# Editing a nanobody against peptidyl-tRNA hydrolase

The target is peptidyl-tRNA hydrolase from Methanopyrus kandleri.

Target sequence: MYKQVIVVRGDLKLSRGKLAAQVAHASLGAFLRAKESGAPVEEWLREGQKKVVLKCKDKEELLELHELAKRRGLPSFLVRDAGLTELEPGTVTCLGIGPEREEEIDRVTGDLPLLR

Starting nanobody, numbered sequentially: EVQLVESGGGLVQPGGSLRLSCAASGFTFDLYSMSWVRQAPGKGLEWVATIRNNGVESYYVDSVKGRFTISRDNAKKSLYLQMNSLRAEDTAVYYCARNRRGADDITTVEAIDHRGQGTLVTVSS

The two are predicted to dock like this:
Amino acid sequence: MYKQVIVVRGDLKLSRGKLAAQVAHASLGAFLRAKESGAPVEEWLREGQKKVVLKCKDKEELLELHELAKRRGLPSFLVRDAGLTELEPGTVTCLGIGPEREEEIDRVTGDLPLLR
Amino acid sequence: EVQLVESGGGLVQPGGSLRLSCAASGFTFDLYSMSWVRQAPGKGLEWVATIRNNGVESYYVDSVKGRFTISRDNAKKSLYLQMNSLRAEDTAVYYCARNRRGADDITTVEAIDHRGQGTLVTVSS
């Protein structure tokens, strides 16, 4: 089973629509990195593109998760707001990881809570 | 079968230090957040500290912040609690505990799905 995970910061206040756009950006960016690196994108697509959106505490945790994903060889993409939200331009908002085997993703993010 | 075996407890004077260890087996250790919980004589179970499965974040009850450090070694399937500046109120049986996956709040006793037999820490003059 393959999945992609998007981690959002729990300390940011974004409207639902703006948050959804940031998540979409993270998903696309991570997918493109995965294609470049030869990750199992076709397997993920055939299974229905499973996506899970998780919440982390703050910017520091998000950046540490990004570094851990990179050290484990997982395709990843860190999203910075381009100034289209109520946040300062360049604010780090979310992180896309994968697609990859669920077990490999879980070793980075597996016990983070779902975004509710 | 899940097994969690604590060690390192004992008698120590106030201001002293102890290091607790926990050996885990019977499950994929690096997929679970892990916690220490404690039970003082005649009291209920109290959450002490939690560390995420990847070691990136750790959380502590306010009364131990700055004095206790939780850590883990996923290669050795081991969990640790370094306890410094111990106080009489730290006297308790300390339990190594596994958090259930998917818990909304990992910093409570309600997030625990398995614990060991415990190791006694006594802080007394």

All structures and changes in binding described here are computational predictions, and none has been checked by measurement.

## CDR2 and its neighbouring loops

Design 1 combines S33R, R52A and V56L, which together are predicted to hinder binding relative to the starting nanobody, the initial reference. There, the binder's Ser33 hydrogen-bonds to target Asp111, its Arg52 forms salt bridges with target Glu61 and Asp111, and its Val56 rests against target Glu61 and Glu64. The edited binder cannot be placed reliably, so its new contacts are unknown.

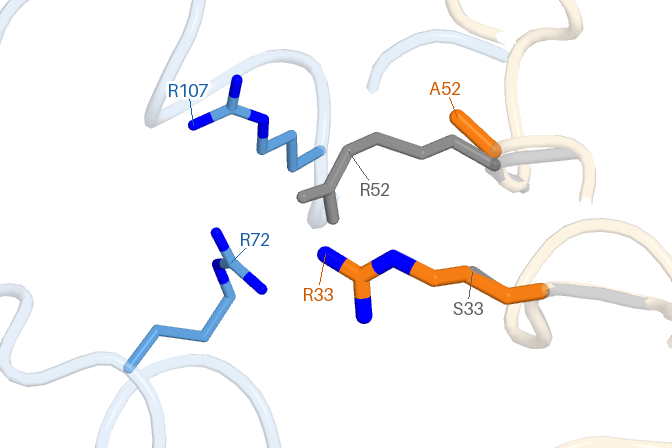
R52A and S33R near target Arg72 and Arg107, with the old binder overlaid on the new pose; old side chains are gray, new ones orange and target residues blue. Only one of the repeated predictions is pictured each time, with dashes for its possible hydrogen bonds; some don't hold up in repeat predictions, and the text doesn't count them.

Consider design 2, with D30E, R52N and N53Y. Its predicted affinity is lower than that of the reference, where binder Asp30 pairs with target Arg107 and binder Asn53 hydrogen-bonds to the backbone of target Asp106. No dependable pose emerges. Losing the charge at 52 or crowding position 53 could each be costly.

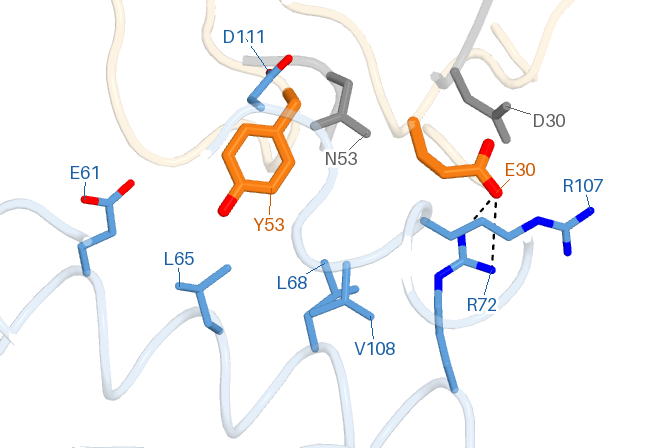
N53Y and D30E among target residues including Arg72, Arg107 and Asp111.

In design 3, S33N, R52N and D104Q seem to hurt modelled binding. They remove the charges behind the salt bridges of binder Arg52 and the one between binder Asp104 and target Arg116. This may explain the loss, although the new arrangement is too uncertain to interpret.

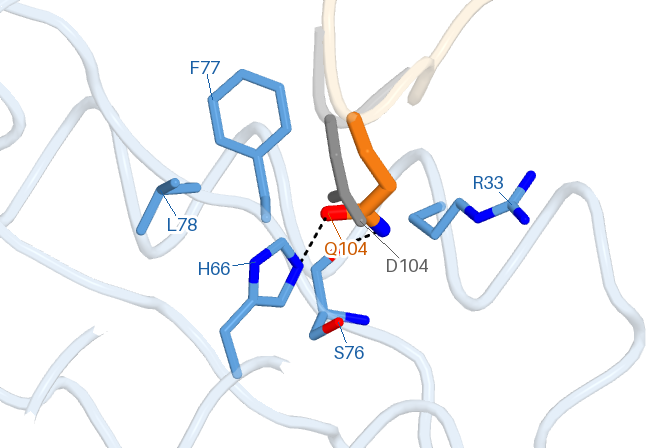
D104Q near target Arg33, His66 and Phe77, with the old binder overlaid on the new pose.

For design 4, V56W alone is predicted to hinder binding. The valine fits against Glu61 and Glu64 on a target helix, whereas the tryptophan variant has no well-defined placement. The indole is plausibly too large for this space.

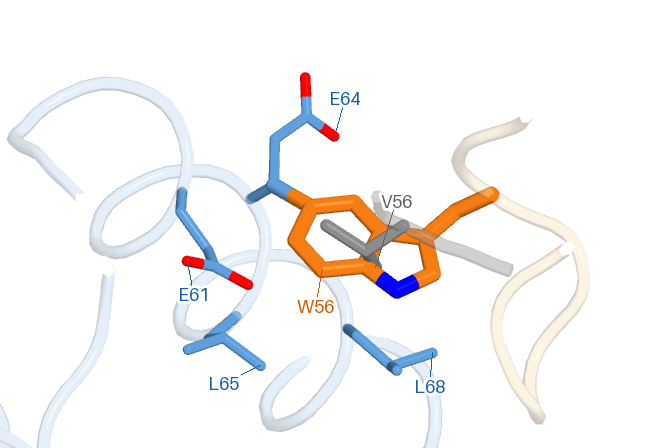
V56W beside target Glu61, Glu64, Leu65 and Leu68.

## The acidic patch around target Glu61

Design 5 introduces E57R and D104E, and predicted affinity rises. Binder Glu57 pairs with target Lys57 but also lies near the like charges of target Asp58, Glu61 and Glu64. Arginine instead forms salt bridges with Asp58 and Glu64. In CDR3, Glu104 exchanges target Arg116 for Lys55 and touches Pro113, while binder Arg52 loses its backbone hydrogen bond to target Asp111 and its contact with Leu112. Turning repulsion into attraction is a likely contribution, though neither edit is tested alone. This design becomes the reference.

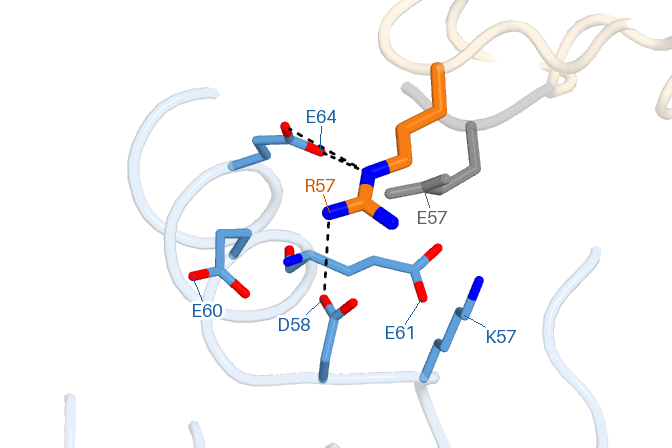
E57R with target Lys57, Asp58, Glu60, Glu61 and Glu64.

N54T, in design 6, seems not to matter for computed binding. Threonine keeps the contact with target Leu68 but gives up the hydrogen bond to the backbone of Val108. Small rearrangements may compensate, including a new bond from binder Asn53 to the backbone of target Arg107. The reference keeps Asn54.

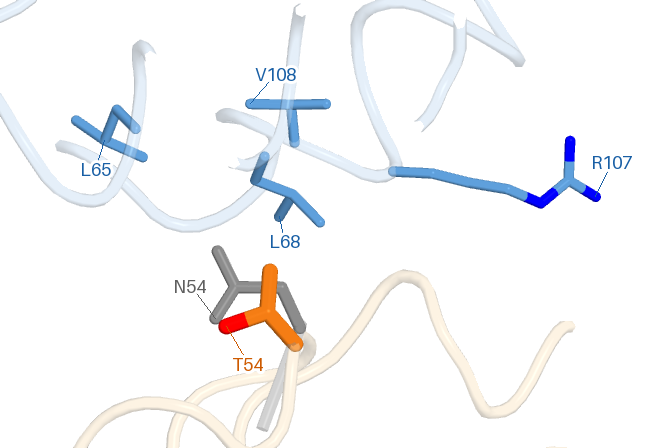
N54T with target Leu65, Leu68, Arg107 and Val108.

For design 7, R57F and E104P are expected to hinder binding. Phenylalanine cannot reproduce the salt bridges to target Asp58 and Glu64, nor proline the one to target Lys55, and proline also constrains the loop. Without a trustworthy pose, these remain possible causes.

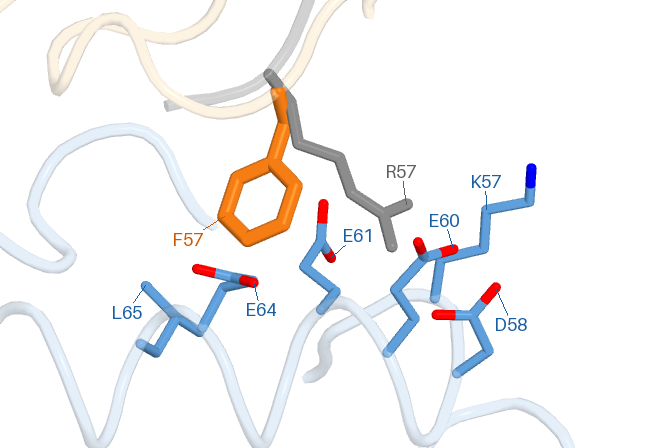
R57F with target residues including Asp58, Glu61 and Glu64.

Consider R57M, R100K and E104D in design 8. Relative to the reference, predicted affinity is lowered. Binder Met57 lies against target Glu60, Glu61 and Glu64 but makes no salt bridges. Binder Asp104 still reaches target Lys55, and position 100 has no persistent contact with either side chain. The lost charge pairs are the most visible change, but need not be the cause.

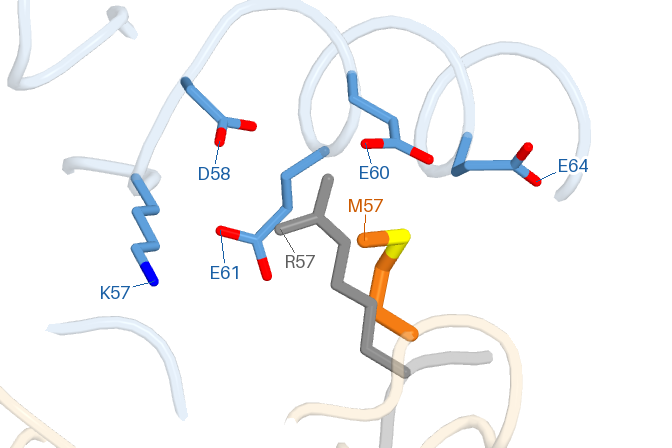
R57M with target Lys57, Asp58, Glu60, Glu61 and Glu64.

In design 9, S33Y, N53Y and R57Y seem to hurt predicted binding severely. Aromatic rings replace two small polar binder residues beside target Asp111, as well as the arginine facing the acidic patch. The complex is poorly defined, perhaps because the site cannot accommodate so much bulk.

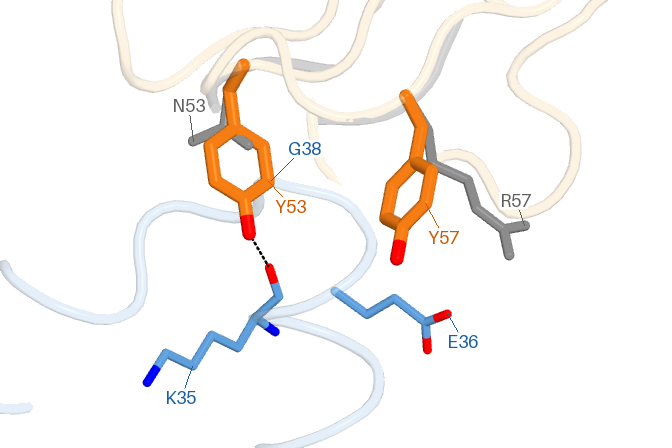
N53Y and R57Y near target Lys35, Glu36 and Gly38, with the old binder overlaid on the new pose.

Design 10 carries S33Y, N53T and R57K, which hinder binding in the model. The nanobody adopts a different pose: its residues 33 and 53 leave target Asp111 and both hydrogen-bond to Glu64, while its Lys57 pairs with target Glu60. These bonds apparently do not make up for the original arrangement.

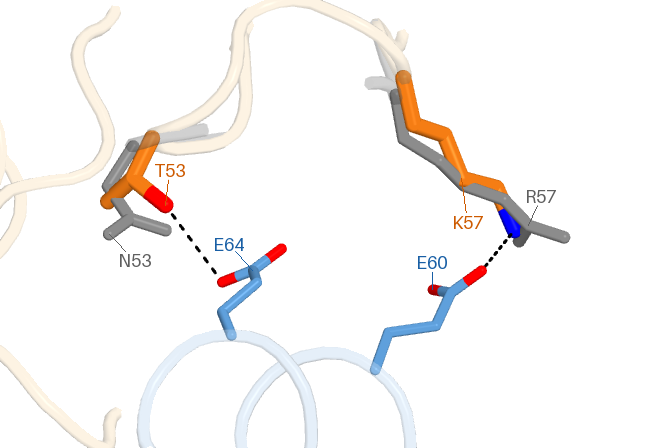
R57K and N53T near target Glu60 and Glu64, with the old binder overlaid on the new pose.

## The target helix at Leu65 and the loop at Asp111

Design 11 applies R52A, V56L and R100K, and predicted affinity is raised. Binder Leu56 keeps the contact with target Glu64 and extends to Leu65. Binder Ala52 rests against target Asp111 in place of the arginine's salt bridges, and Lys100 makes no lasting contact. As the pose shifts, binder Arg57 loses target Asp58 and Glu64 and pairs with Glu61.

Added hydrophobic contact may outweigh the lost ion pairs. R52A and V56L also appear in design 1, so the opposite outcome there presumably reflects S33R or the other sequence differences. All three edits pass into the new reference.

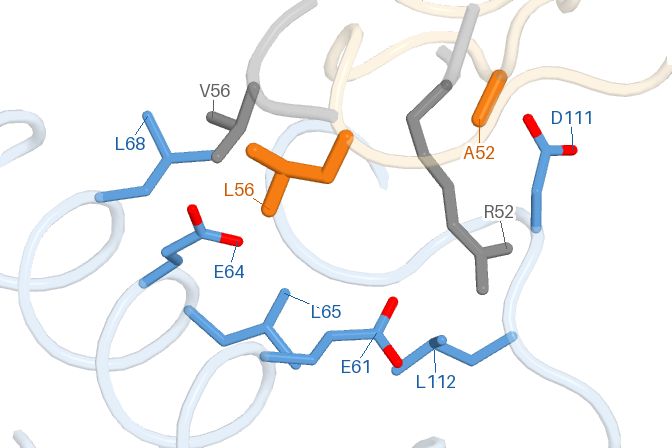
V56L and R52A with target residues including Glu64, Leu65 and Asp111.

L31N, A52Y and N53G, in design 12, appear to hurt computed binding. Binder residue 31 moves from target Glu103 and Arg107 to Asp106, and Gly53 lacks the side chain that bonds to the Asp106 backbone. In the shifted pose, binder Tyr52 hydrogen-bonds to target Glu61, and binder Arg57 switches from Glu61 back to Asp58 and Glu64. The losses at 31 and 53 may outweigh these gains.

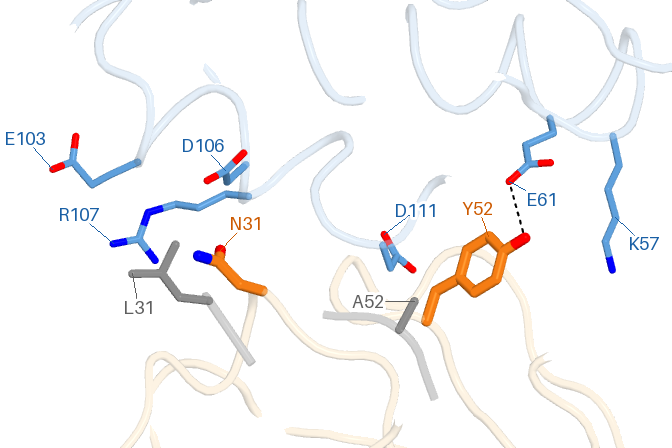
L31N and A52Y with target residues including Glu61, Asp106 and Asp111.

For design 13, A52R, L56V and R57M are predicted to be roughly binding-neutral, and the reference stands. The pose shifts: binder Arg52 recovers its salt bridges to target Glu61 and Asp111, Val56 meets target Leu68, and Met57 lies along the acidic patch. Binder Arg101 loses its pairing with target Asp106, so gains and losses may cancel. This sequence differs from design 8 only in having glutamate at 104, which indirectly favors it over aspartate.

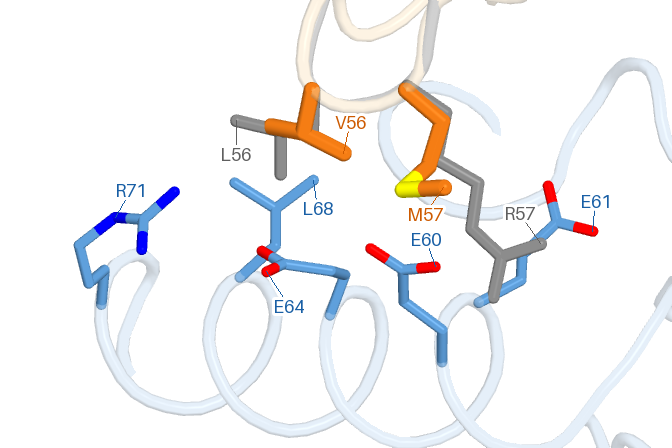
R57M and L56V near target Glu61, Glu64 and Leu68, with the old binder overlaid on the new pose.

Consider N53H and R57H in design 14. Predicted affinity falls sharply, and no reliable pose remains. Histidine is mostly uncharged at neutral pH, making it a poor substitute for arginine opposite target Glu61. Its ring may also miss the bond that binder Asn53 makes to the target backbone.

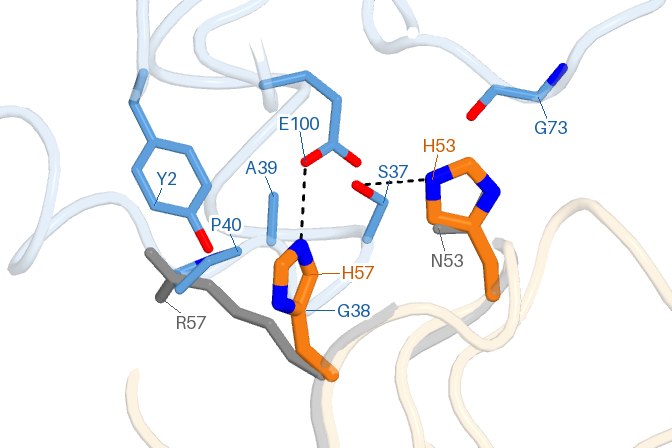
R57H and N53H near target Tyr2, Ser37 and Glu100, with the old binder overlaid on the new pose.

In design 15, N54L and R57W seem to hurt modelled binding badly. Leucine has no polar side chain to offer the backbone of target Val108, and tryptophan has no charge for target Glu61. The binder's placement is uncertain, but extra hydrophobic surface does not appear to replace these interactions.

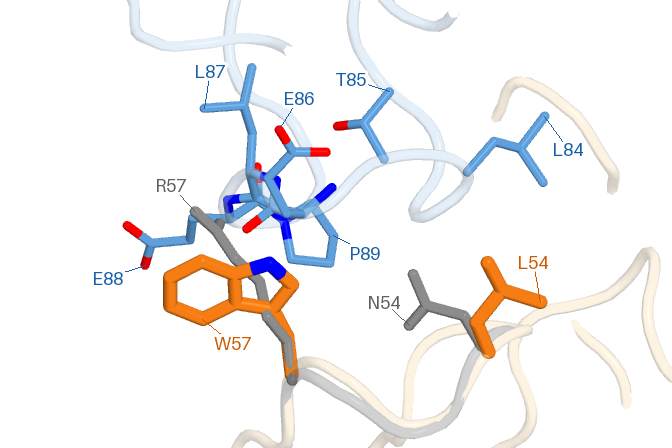
R57W and N54L near target Leu84 to Pro89, with the old binder overlaid on the new pose.

## CDR1 and the target helix around Arg107

For design 16, T28P alone is predicted to help binding. Threonine and proline both only graze target Arg107, and binder Arg57 loses some packing against target Glu61, so the contacts do not explain the gain. Proline might stiffen CDR1 in a suitable shape. The edit is carried into the reference.

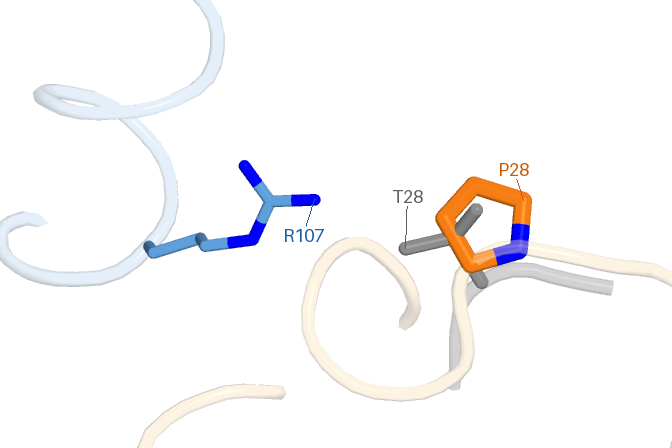
T28P beside target Arg107.

Design 17 makes the single edit L31K, and predicted affinity is greatly lowered. Leucine sits against target Glu103 and Arg107, while the lysine variant cannot be positioned with confidence. The site may prefer a nonpolar partner for the hydrocarbon portions of those side chains, and Arg107 could repel a positive charge.

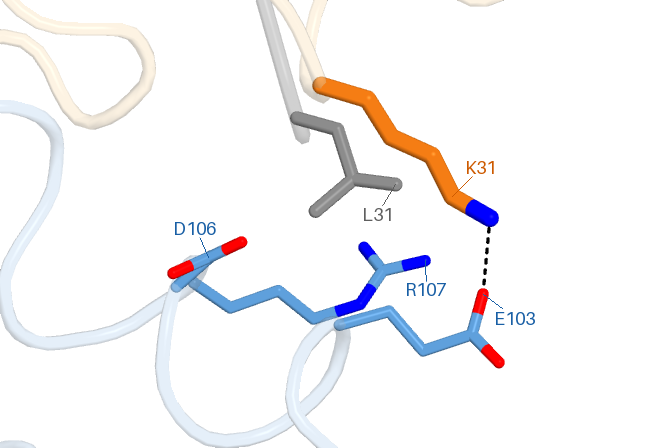
L31K with target Glu103, Asp106 and Arg107.

L31R, R57W and I106R, in design 18, seem to hurt predicted binding greatly. In a shifted pose, binder Arg31 pairs with target Asp106, and binder Arg106 pairs with target Asp111, which the isoleucine only brushes. Binder Trp57 contacts target Glu61 and Leu65 and hydrogen-bonds to Glu64. However, the packing of binder Leu31 is gone, as are the salt bridges from binder Arg57 to target Glu61 and from binder Asp30 to target Arg72. New contacts alone are evidently a poor guide to the outcome.

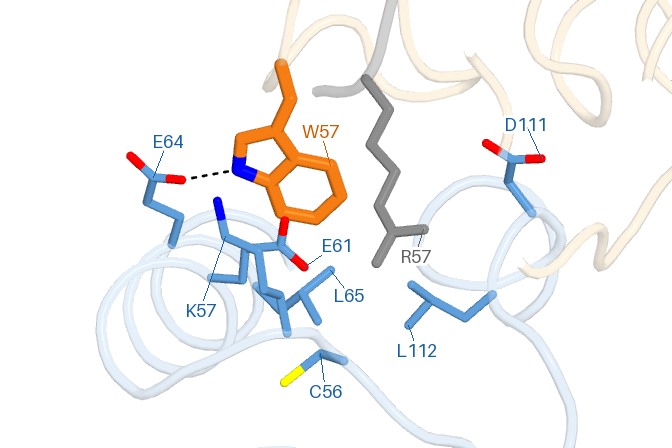
R57W with target residues including Glu61, Glu64 and Leu65.

For design 19, N53D is predicted to hinder binding strongly, leaving no dependable pose. Aspartate is about the size of asparagine but cannot donate a side-chain hydrogen bond to the backbone of target Asp106. It also brings negative charge near target Asp106 and Asp111, so the loss probably reflects chemistry more than fit.

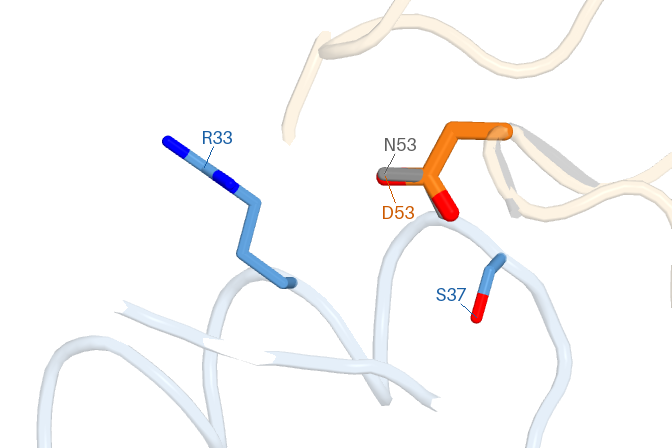
N53D near target Arg33 and Ser37, with the old binder overlaid on the new pose.

## The interface as a whole

Design 16 is the best overall and is predicted to bind far better than the starting nanobody, with moderate confidence in its modelled interface. It carries T28P, R52A, V56L, E57R, R100K and D104E.

Its sequence: EVQLVESGGGLVQPGGSLRLSCAASGFPFDLYSMSWVRQAPGKGLEWVATIANNGLRSYYVDSVKGRFTISRDNAKKSLYLQMNSLRAEDTAVYYCARNKRGAEDITTVEAIDHRGQGTLVTVSS

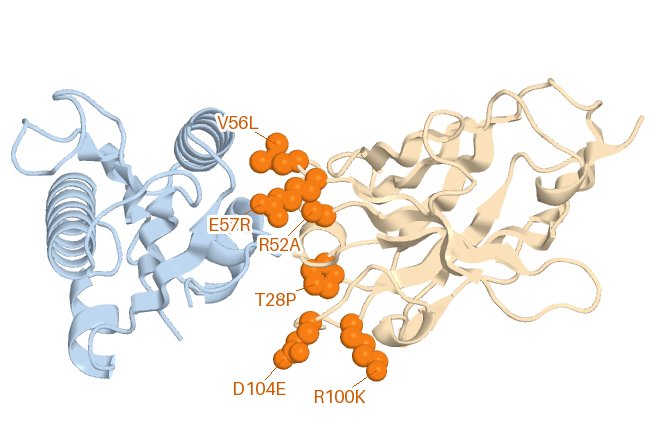
The whole final complex, with the target pale blue, the binder pale orange and side chains that differ from the start as orange spheres.

The predictions favor a binder whose CDR2 touches both target helices. Its Asn53 and Asn54 hydrogen-bond to the target backbone at Asp106 and Val108. Every design that replaces Asn53 fares worse, whereas position 54 tolerates threonine. Binder Leu56 supplies a moderately sized hydrophobic group against target Glu64 and Leu65, and Arg57 supplies a positive charge opposite target Glu61. Both enter alongside other edits, and Arg52, Val56 and Met57 together do about as well as Ala52, Leu56 and Arg57.

Around this core, the predictions favor proline at binder position 28, leucine at 31 against target Glu103 and Arg107, and, less directly, glutamate at 104. The best design also pairs binder Asp30 with target Arg72 and Arg107, and binder Arg101 with target Asp106. The substitutions to avoid in the binder are a positive charge at 31, aspartate at 53 and tryptophan at 56. Aromatic rings at 53 or 57 are also consistently disfavored, although they are tested only in combinations.